The binder covers a largely greasy surface on its target, an AraC family transcriptional regulator from *Acinetobacter pittii*. That surface combines helices lined with aliphatic side chains, the exposed edge of a β-strand, and loops carrying aromatic residues, with a few charged residues around them. The structures and binding effects discussed here were all computed; none was observed in an experiment.

Target sequence: MLQNSKRIGFLLLDNFSMIAFSNMLEVLRMANYVIEDNLYQWNVTGLDGHHSCASNGLQIQHTCVWSHLLNMDIVFICGGFQLYKNMTVRLKNFLYRLDQQKIALGGLCTGAYVLAKANLLNGFRASLHWENTLAAQEEFPLVQFTPHIFT

Starting binder sequence: SRRIWLLSAEEVARLGARAQRLVEAFENLESPDRKEALRERAKEIIKEVGEENIVEALARILELAELN

A model of the two together, with the target as the first chain:
């Protein structure tokens, strides 16, 4: 069987967490380094413009337009601490397009809340890595939150 | 069923720290044979977990940082 590289998309929402984004990206890079193969390949984008602004005030230049995320194997939604400004009709519609194409989804930081608010977690087993499991279960009762697998 | 991974900033930071330790352990191996054994083990883990389970494969690979 041919080597199957995994295409990883990062959707950086406004005020996203640099800690969450950068650490996840570096995990992928370091895994590639150890296995001596570009198994994990990534692109970074946002819903508009040419860069995304992190909560620390720094900007990350996009490597693709957001529609290229429809070609990924998995897309991580990377949020920050100010979630409410990111829940637009445009974002919800785009998440539905990703789901319709069976692209795997992940949430980093408040990205999990974005996925839950869009009703994309109903009927799925979601790995529980939220800091407040009880509050998440009360707000999204149709989502099955499980204990996190490690820390 | 389809997997969805939800990771807090703290959990991702712990993954990053483990990845850094894995790279350091790999770099400190002086024998090419030992480095190759580590690479082959990482590839075996990806196969065992399944290619679609990206976060789980990464977590398992990062556990190799604790091997001597």
């Amino acid at each position: 069987m041919l080597q199957n590289s995994k295409r990883i998309g990062f959707l950086l929402l406004d005020n996203f967490s640099m800690i969450a984004f950068s650490n996840m990206l570096e995990v992928l890079r370091m895994a590639n380094y150890v296995i001596e193969d570009n198994l994990y390949q990534w692109n970074v984008t946002g819903l508009d413009g040419h860069h995304s602004c992190a909560s620390n005030g720094l900007q990350i230049q996009h490597t693709c337009v957001w529609s290229h995320l429809l070609n990924m194997d998995i897309v991580f939604i990377c949020g920050g601490f100010q979630l409410y400004k990111n829940m637009t009709v445009r974002l919800k519609n785009f998440l539905y397009r990703l789901d319709q194409q069976k692209i795997a989804l992940g949430g980093l930081c408040t990205g999990a809340y974005v996925l839950a608010k869009a009703n994309l977690l109903n009927g799925f087993r979601a790995s529980l890595h939220w800091e407040n499991t009880l509050a998440a279960q009360e707000e999204f009762p149709l989502v099955q939150f499980t204990p996190h697998i490690f820390t | 069923s389809r997997r969805i991974w939800l990771l807090s900033a703290e959990e991702v930071a712990r993954l990053g720290a483990r990845a850094q330790r894995l790279v350091e352990a790999f770099e400190n191996l002086e024998s090419p044979d030992r480095k190759e054994a580590l690479r082959e083990r990482a590839k075996e883990i990806i196969k065992e977990v399944g290619e679609e389970n990206i976060v789980e494969a990464l977590a398992r690979i990062l556990e190799l940082a604790e091997l001597n």

The binder was a 68-residue minibinder with one short strand and three helices. In the starting design, the strand paired backbone to backbone with the target: Trp5 bonded to Leu105 and Gly107, and Leu7 to Gly107 and Cys109. Helix 1 lay across the target's helical residues Ala20, Met24, Val27, Met30 and Val34. Helix 2 placed Arg39 against the target's Glu36 and Glu51 against its Lys6, two salt bridges of opposite charges. Helix 3 added Ile54 and Leu58, which met Ile74, Leu28 and Tyr40.

Each mutant below was built on the reference, meaning the best design so far. The starting design was the first reference, and it was replaced only when a mutant was predicted to bind better.

## Mutant 1: W5Y, V12A, K47R

The substitutions fell in strand 1, helix 1 and helix 2 of the binder. Together they likely made it a tighter binder than the reference. Tyr5 kept Trp5's contact with the target's Ile74 and both backbone hydrogen bonds. Ala12 touched only Ala20, where Val12 had also reached Asn23 and Met24. Position 47 had no steady contact before or after. Several contacts from helices 2 and 3 were lost too, so the contacts did not explain the gain. All three substitutions were carried forward in the new reference.

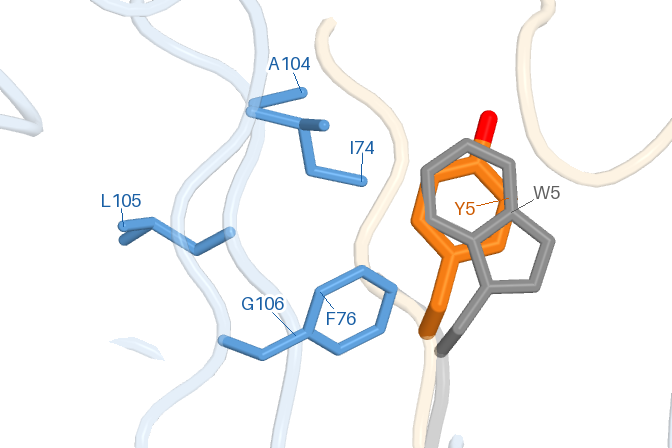
W5Y, with the old side chain in gray, the new one in orange and the target's Ile74, Phe76 and Leu105 in blue. These views use one predicted model apiece and draw its polar contacts as dashes; the text follows the consensus of the predictions, so the two can differ.

## Mutant 2: A9G, E11Q, I54L

Two substitutions sat in helix 1 and one in helix 3. The mutant was scored by prediction; verdict, detrimental. Leu54 kept Tyr40 and Ile74 but lost the reference's contact with Lys6. Gln11 held Ile149 and added Phe150, while Gly9 touched the target only lightly, as Ala9 had. Elsewhere, Leu15 and Val55 both came away from Phe150. These lost greasy contacts may have contributed, but the three substitutions could not be separated. The reference stood.

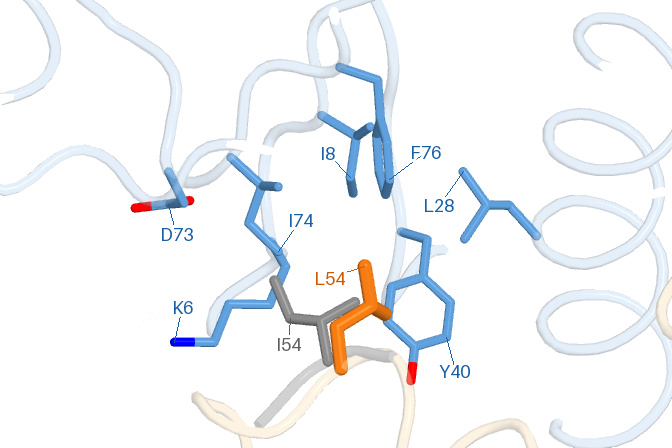
I54L beside the target's Lys6, Tyr40, Ile74 and Phe76.

## Mutant 3: E11Q, A19T, I46V

Helix 1 took two substitutions and helix 2 one. After them, the affinity for the target was predicted to be much lower. The changed positions themselves looked healthy: Gln11 stayed on Ile149, Thr19 stayed on Val27 and Met30, and Val46 settled against Leu2 and Leu39. The losses lay elsewhere, where Phe26 left Tyr33 and Val34 and Leu7 left Leu108. Losing that aromatic and aliphatic packing probably hurt, though no single substitution could be blamed. The reference was unchanged.

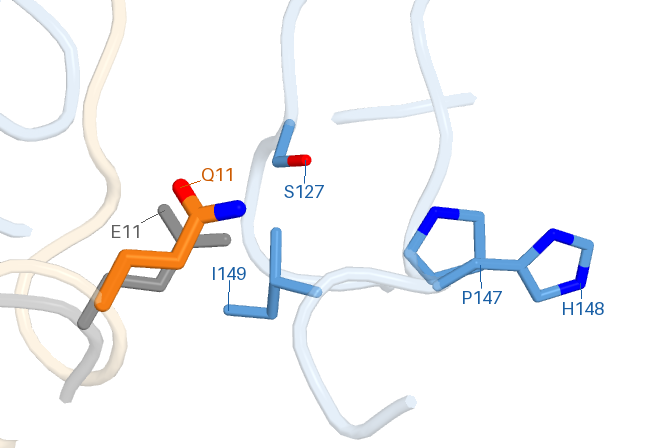
E11Q beside the target's Ile149, with Ser127, Pro147 and His148.

## Mutant 4: L7R, E11T, L38V

These substitutions touched strand 1, helix 1 and helix 2. The mutant was likely a looser binder than the reference. Arg7 kept the strand's backbone bonds to Gly107 and Cys109, and it packed on Leu108 and Phe150. Thr11 still met Ile149, and Val38 brushed Val34 much as Leu38 had. One plausible cost was placing a charged side chain in greasy surroundings at position 7, but the other two changes clouded the picture. The reference stayed.

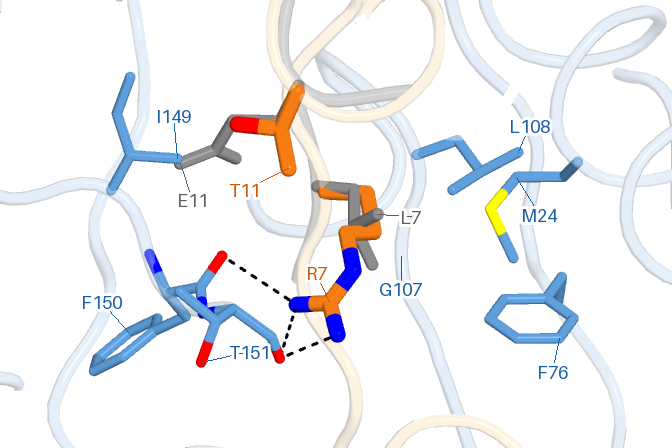
L7R and E11T near the target's Gly107, Leu108, Ile149 and Phe150.

## Mutant 5: Q20Y, L22M

Both substitutions lay in helix 1, facing the target's helical surface. The mutant was put through the same prediction; verdict, detrimental. Tyr20 packed on Met30, as Gln20 had, and Met22 kept Val34 while adding Met30. Meanwhile Phe26 lost Tyr33 and Ile54 lost Lys6, although new contacts appeared around the strand. More contact at the mutated sites did not bring a better prediction, and the contacts offered no clear reason. The reference was retained.

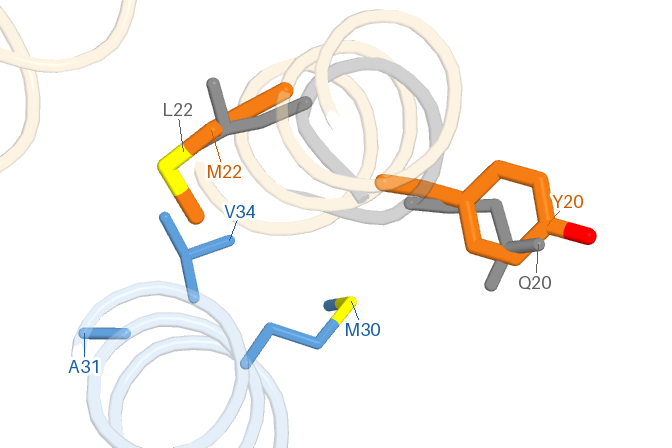
Q20Y and L22M beside the target's Met30, Ala31 and Val34.

## Mutant 6: A19S, F26L, E48K

Two substitutions were in helix 1 and the third in helix 2. After them, the affinity for the target was predicted to be about the same. Ser19 kept Ala19's contacts with Val27 and Met30. Leu26 held Val34 but gave up Tyr33, as might be expected when an aromatic ring is replaced by a smaller side chain. Position 48 had no steady contact either way. Arg2 gained Lys102 and Ile103, while Glu51 lost its packing on Lys6, so gains and losses may have offset each other. With no predicted improvement, the reference stood.

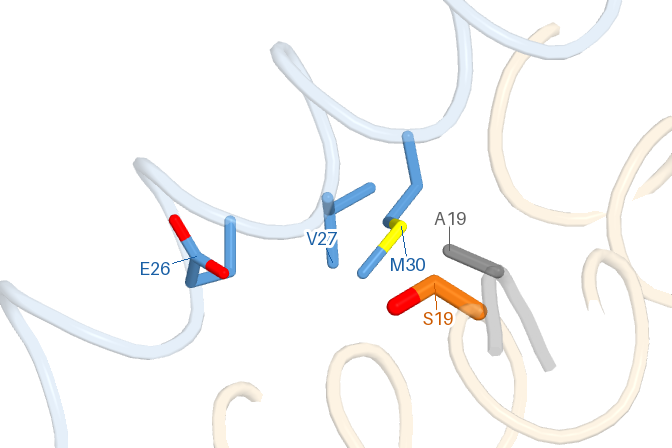
A19S beside the target's Val27 and Met30, with Glu26 nearby.

## Mutant 7: K43F, A59L

One substitution was in helix 2 and one in helix 3. The pair likely made the binder looser than the reference. Phe43 reached Met1 and Leu2 as well as Ile35, the only residue Lys43 had packed on. Leu59 stayed on Phe150, as Ala59 had. Yet Leu15 lost Phe150, Phe26 lost Tyr33 and Leu58 lost Leu28. Two larger greasy side chains thus came with lost packing elsewhere, which may explain the result without showing which one mattered. Neither was kept.

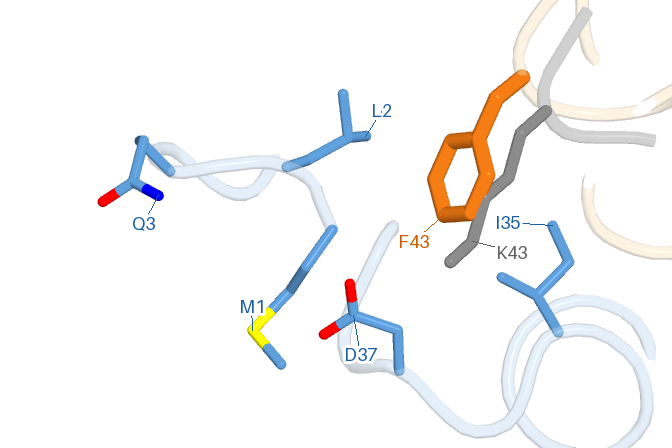
K43F beside the target's Met1, Leu2 and Ile35.

## Mutant 8: A12V, A13V, A19T

All three substitutions enlarged small residues in helix 1. The mutant was scored by prediction; verdict, strongly detrimental. Val12 regained the contacts with Asn23 and Met24 that the starting design's valine had made. Val13 still only grazed Ile19 and Asn23, and Thr19 kept Val27 and Met30. Elsewhere, Phe26 lost Val34, and Glu51 lost its salt bridge to Lys6. The added bulk may have been poorly accommodated, but the three changes were not tested apart. The reference remained in place.

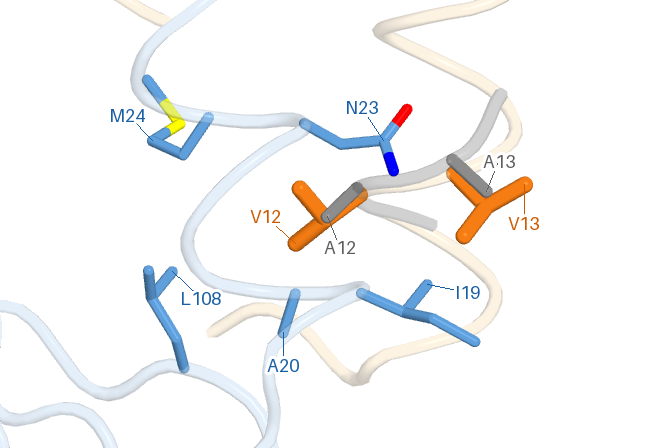
A12V and A13V beside the target's Ile19, Ala20, Asn23 and Met24.

## Mutant 9: A12P, A59R

The substitutions sat in helix 1 and helix 3. After them, the affinity for the target was predicted to be lower. Pro12 still packed on Ala20 and Arg59 still packed on Phe150, and Arg3 even gained a backbone bond to Leu105. The contacts therefore gave no reason for the drop. Proline is generally a poor fit inside a helix, so strain in helix 1 was one possibility, though Arg59 could not be excluded. The reference did not change.

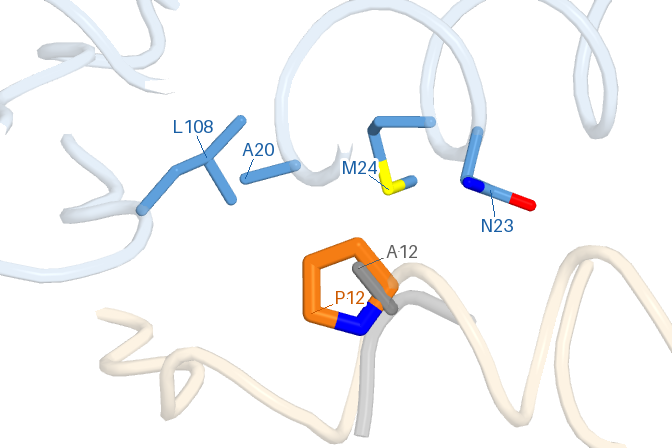
A12P beside the target's Ala20, Asn23 and Met24.

## Mutant 10: L6I, R47N, E51Q

Strand 1 took one substitution and helix 2 the other two. The mutant was likely a looser binder than the reference. Ile6 kept Ala112 but lost Gly107 and Ala126. Gln51 made new side-chain hydrogen bonds to the backbone of Gln3, Asn4 and Leu39, but being uncharged, it could no longer form Glu51's salt bridge with Lys6. Asn47 made only faint contact with Met1 and Leu2. The lost charge pairing was a reasonable suspect, with the thinner packing at position 6 another. The reference held.

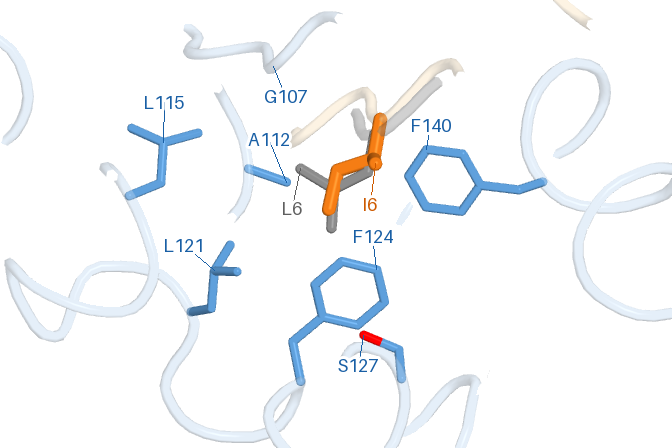
L6I beside the target's Gly107, Ala112, Leu121 and Phe124.

## Mutant 11: E11L, L62I

One substitution was in helix 1 and one in helix 3. The mutant was evaluated by prediction; verdict, strongly detrimental. Leu11 exchanged Ile149 for Phe150, and Ile62 lost the slight touch on Val27 that Leu62 had made. Phe26 left Tyr33, and Glu51's salt bridge to Lys6 disappeared, despite new contacts from Ile46. The missing salt bridge may have contributed, but nothing in the contacts tied its loss to either substitution. Both were dropped.

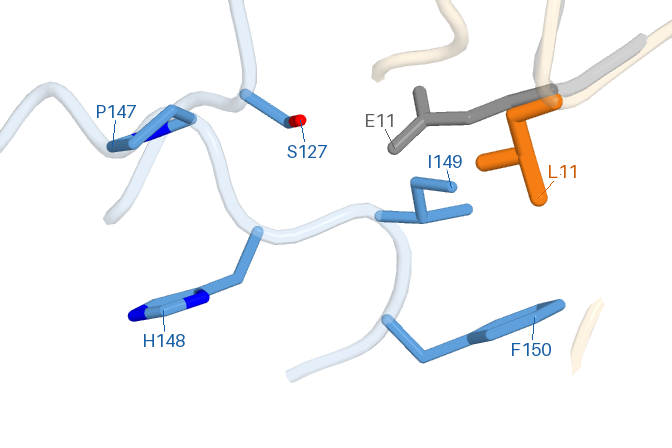
E11L beside the target's Ile149 and Phe150, with Pro147 and His148.

## Mutant 12: I54L, L62A

Both substitutions lay in helix 3. After them, the affinity for the target was predicted to be higher. Leu54 kept Tyr40 and Ile74, gave up Lys6 and gained Phe76. Ala62 no longer touched Val27, which Leu62 had barely met. Tyr5 also reached Phe76, while Leu15 exchanged Phe150 for Val27. Better greasy packing around Phe76 was a plausible source of the gain, but I54L had failed in different company earlier, so it could not take sole credit. Both substitutions were carried into the new reference.

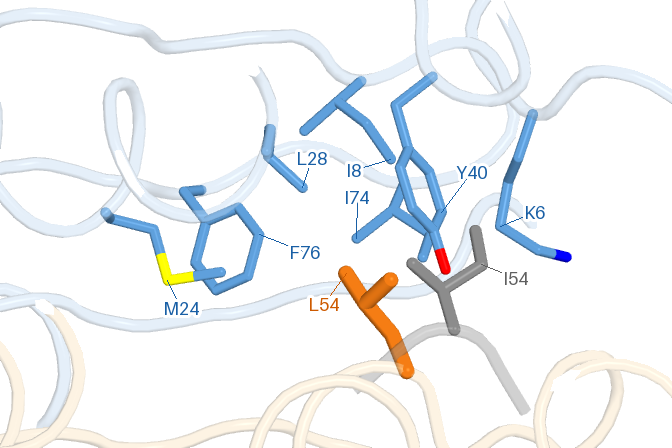
I54L beside the target's Lys6, Tyr40, Ile74 and Phe76.

## Mutant 13: A42G, L54I

Helix 2 lost a methyl group at position 42, and position 54 in helix 3 went back to isoleucine. The mutant was likely a looser binder than the reference. Ile54 met Ile8, Tyr40 and Ile74 but no longer Phe76. Gly42 brushed Ile35 just as Ala42 had. Arg39 also lost its packing on Glu36. Losing Phe76 fitted the previous comparison, though glycine's added flexibility in a helix might also have mattered. The reference kept Ala42 and Leu54.

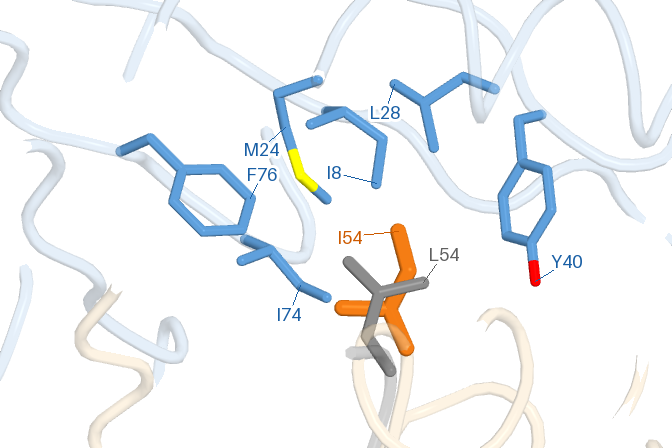
L54I beside the target's Ile8, Tyr40, Ile74 and Phe76.

## Mutant 14: E27T, L58K

The substitutions were in helix 1 and helix 3. The mutant was scored by prediction; verdict, strongly detrimental. Thr27 kept a hydrogen bond to Tyr33 but lost the packing that Glu27 had made there. Lys58 retained only Val27, where Leu58 had packed on Val27, Leu28 and Tyr40. Placing a charged side chain at this greasy site was the likelier problem, although E27T was never isolated. The reference was unchanged.

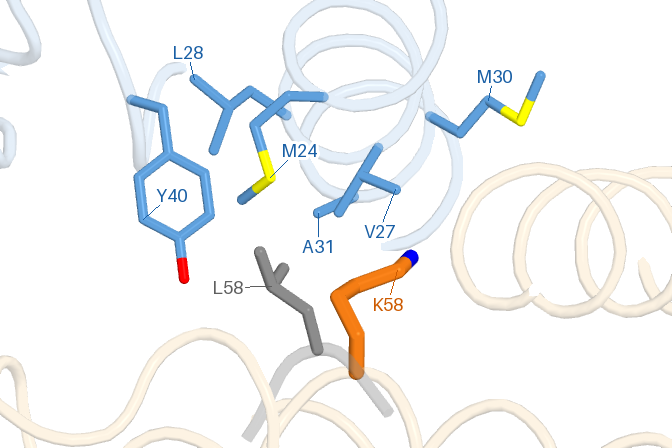
L58K beside the target's Val27, Leu28 and Tyr40.

## Mutant 15: R14I, L38F, K43H

One substitution was in helix 1 and two were in helix 2. After them, the affinity for the target was predicted to be much lower. Ile14 packed on Ile149 and Phe150, where Arg14 had only grazed Ile149. Phe38 packed firmly on Val34, and His43 stayed on Ile35. The contacts showed gains and no losses, so they did not account for the drop. The reference stood.

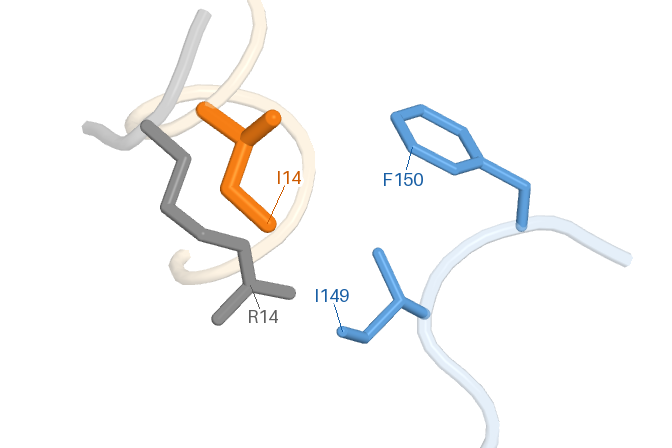
R14I beside the target's Ile149 and Phe150.

## Mutant 16: A13V, L15Y

Both substitutions lay in helix 1. The mutant was likely a much looser binder than the reference. Val13 packed on Ile19 and Asn23, which Ala13 had only brushed, but Tyr15 barely met Val27, where Leu15 had packed well. Leu58 also lost Leu28. The larger, more polar tyrosine may have suited the greasy site poorly, though A13V came with it. Neither was carried forward.

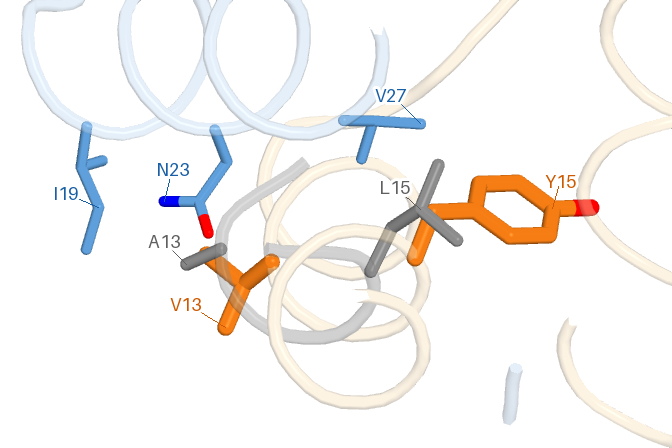
A13V and L15Y beside the target's Ile19, Asn23 and Val27.

## The final design

The best design overall was the reference set by mutant 12. It carried W5Y, V12A, K47R, I54L and L62A, and was predicted to bind far better than the starting design.

Final binder sequence: SRRIYLLSAEEAARLGARAQRLVEAFENLESPDRKEALRERAKEIIREVGEENLVEALARIAELAELN

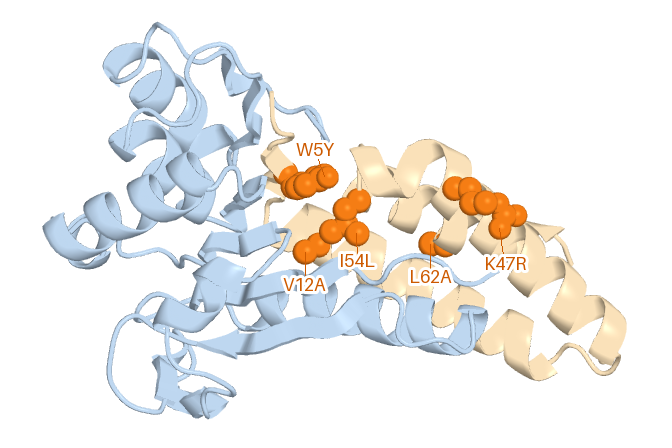
The whole final complex, with the target in pale blue, the binder in pale orange and the side chains that differ from the start as orange spheres.

## What this target wants from a binder

The predictions favored a strand that pairs with the target's Leu105, Gly107 and Cys109, with tyrosine at position 5 and leucines at 6 and 7. On helix 1, they favored leucine at 15 and 22 and phenylalanine at 26, set against Val27, Val34 and Tyr33, although leucine at 26 was tolerated in one mixed mutant. Small residues suited positions 12, 13 and 19: every mutant with a larger residue at 13 or 19 fell far behind, except that serine at 19 came out about even.

On helix 3, leucine was favored at 54, near Tyr40, Ile74 and Phe76, and at 58, near Val27, Leu28 and Tyr40. Alanine at 59 outlasted both leucine and arginine. Charge was best kept at the edges, with Arg39 facing Glu36 and Glu51 facing Lys6. Glu11 also outlasted glutamine, threonine and leucine, for reasons the contacts did not show.

What the predictions advised against was charge in the greasy center, proline in helix 1, and extra bulk added merely to collect contacts, since several mutants gained contacts and still fell behind. All these lessons came from substitutions made together, so each is a lead to test singly.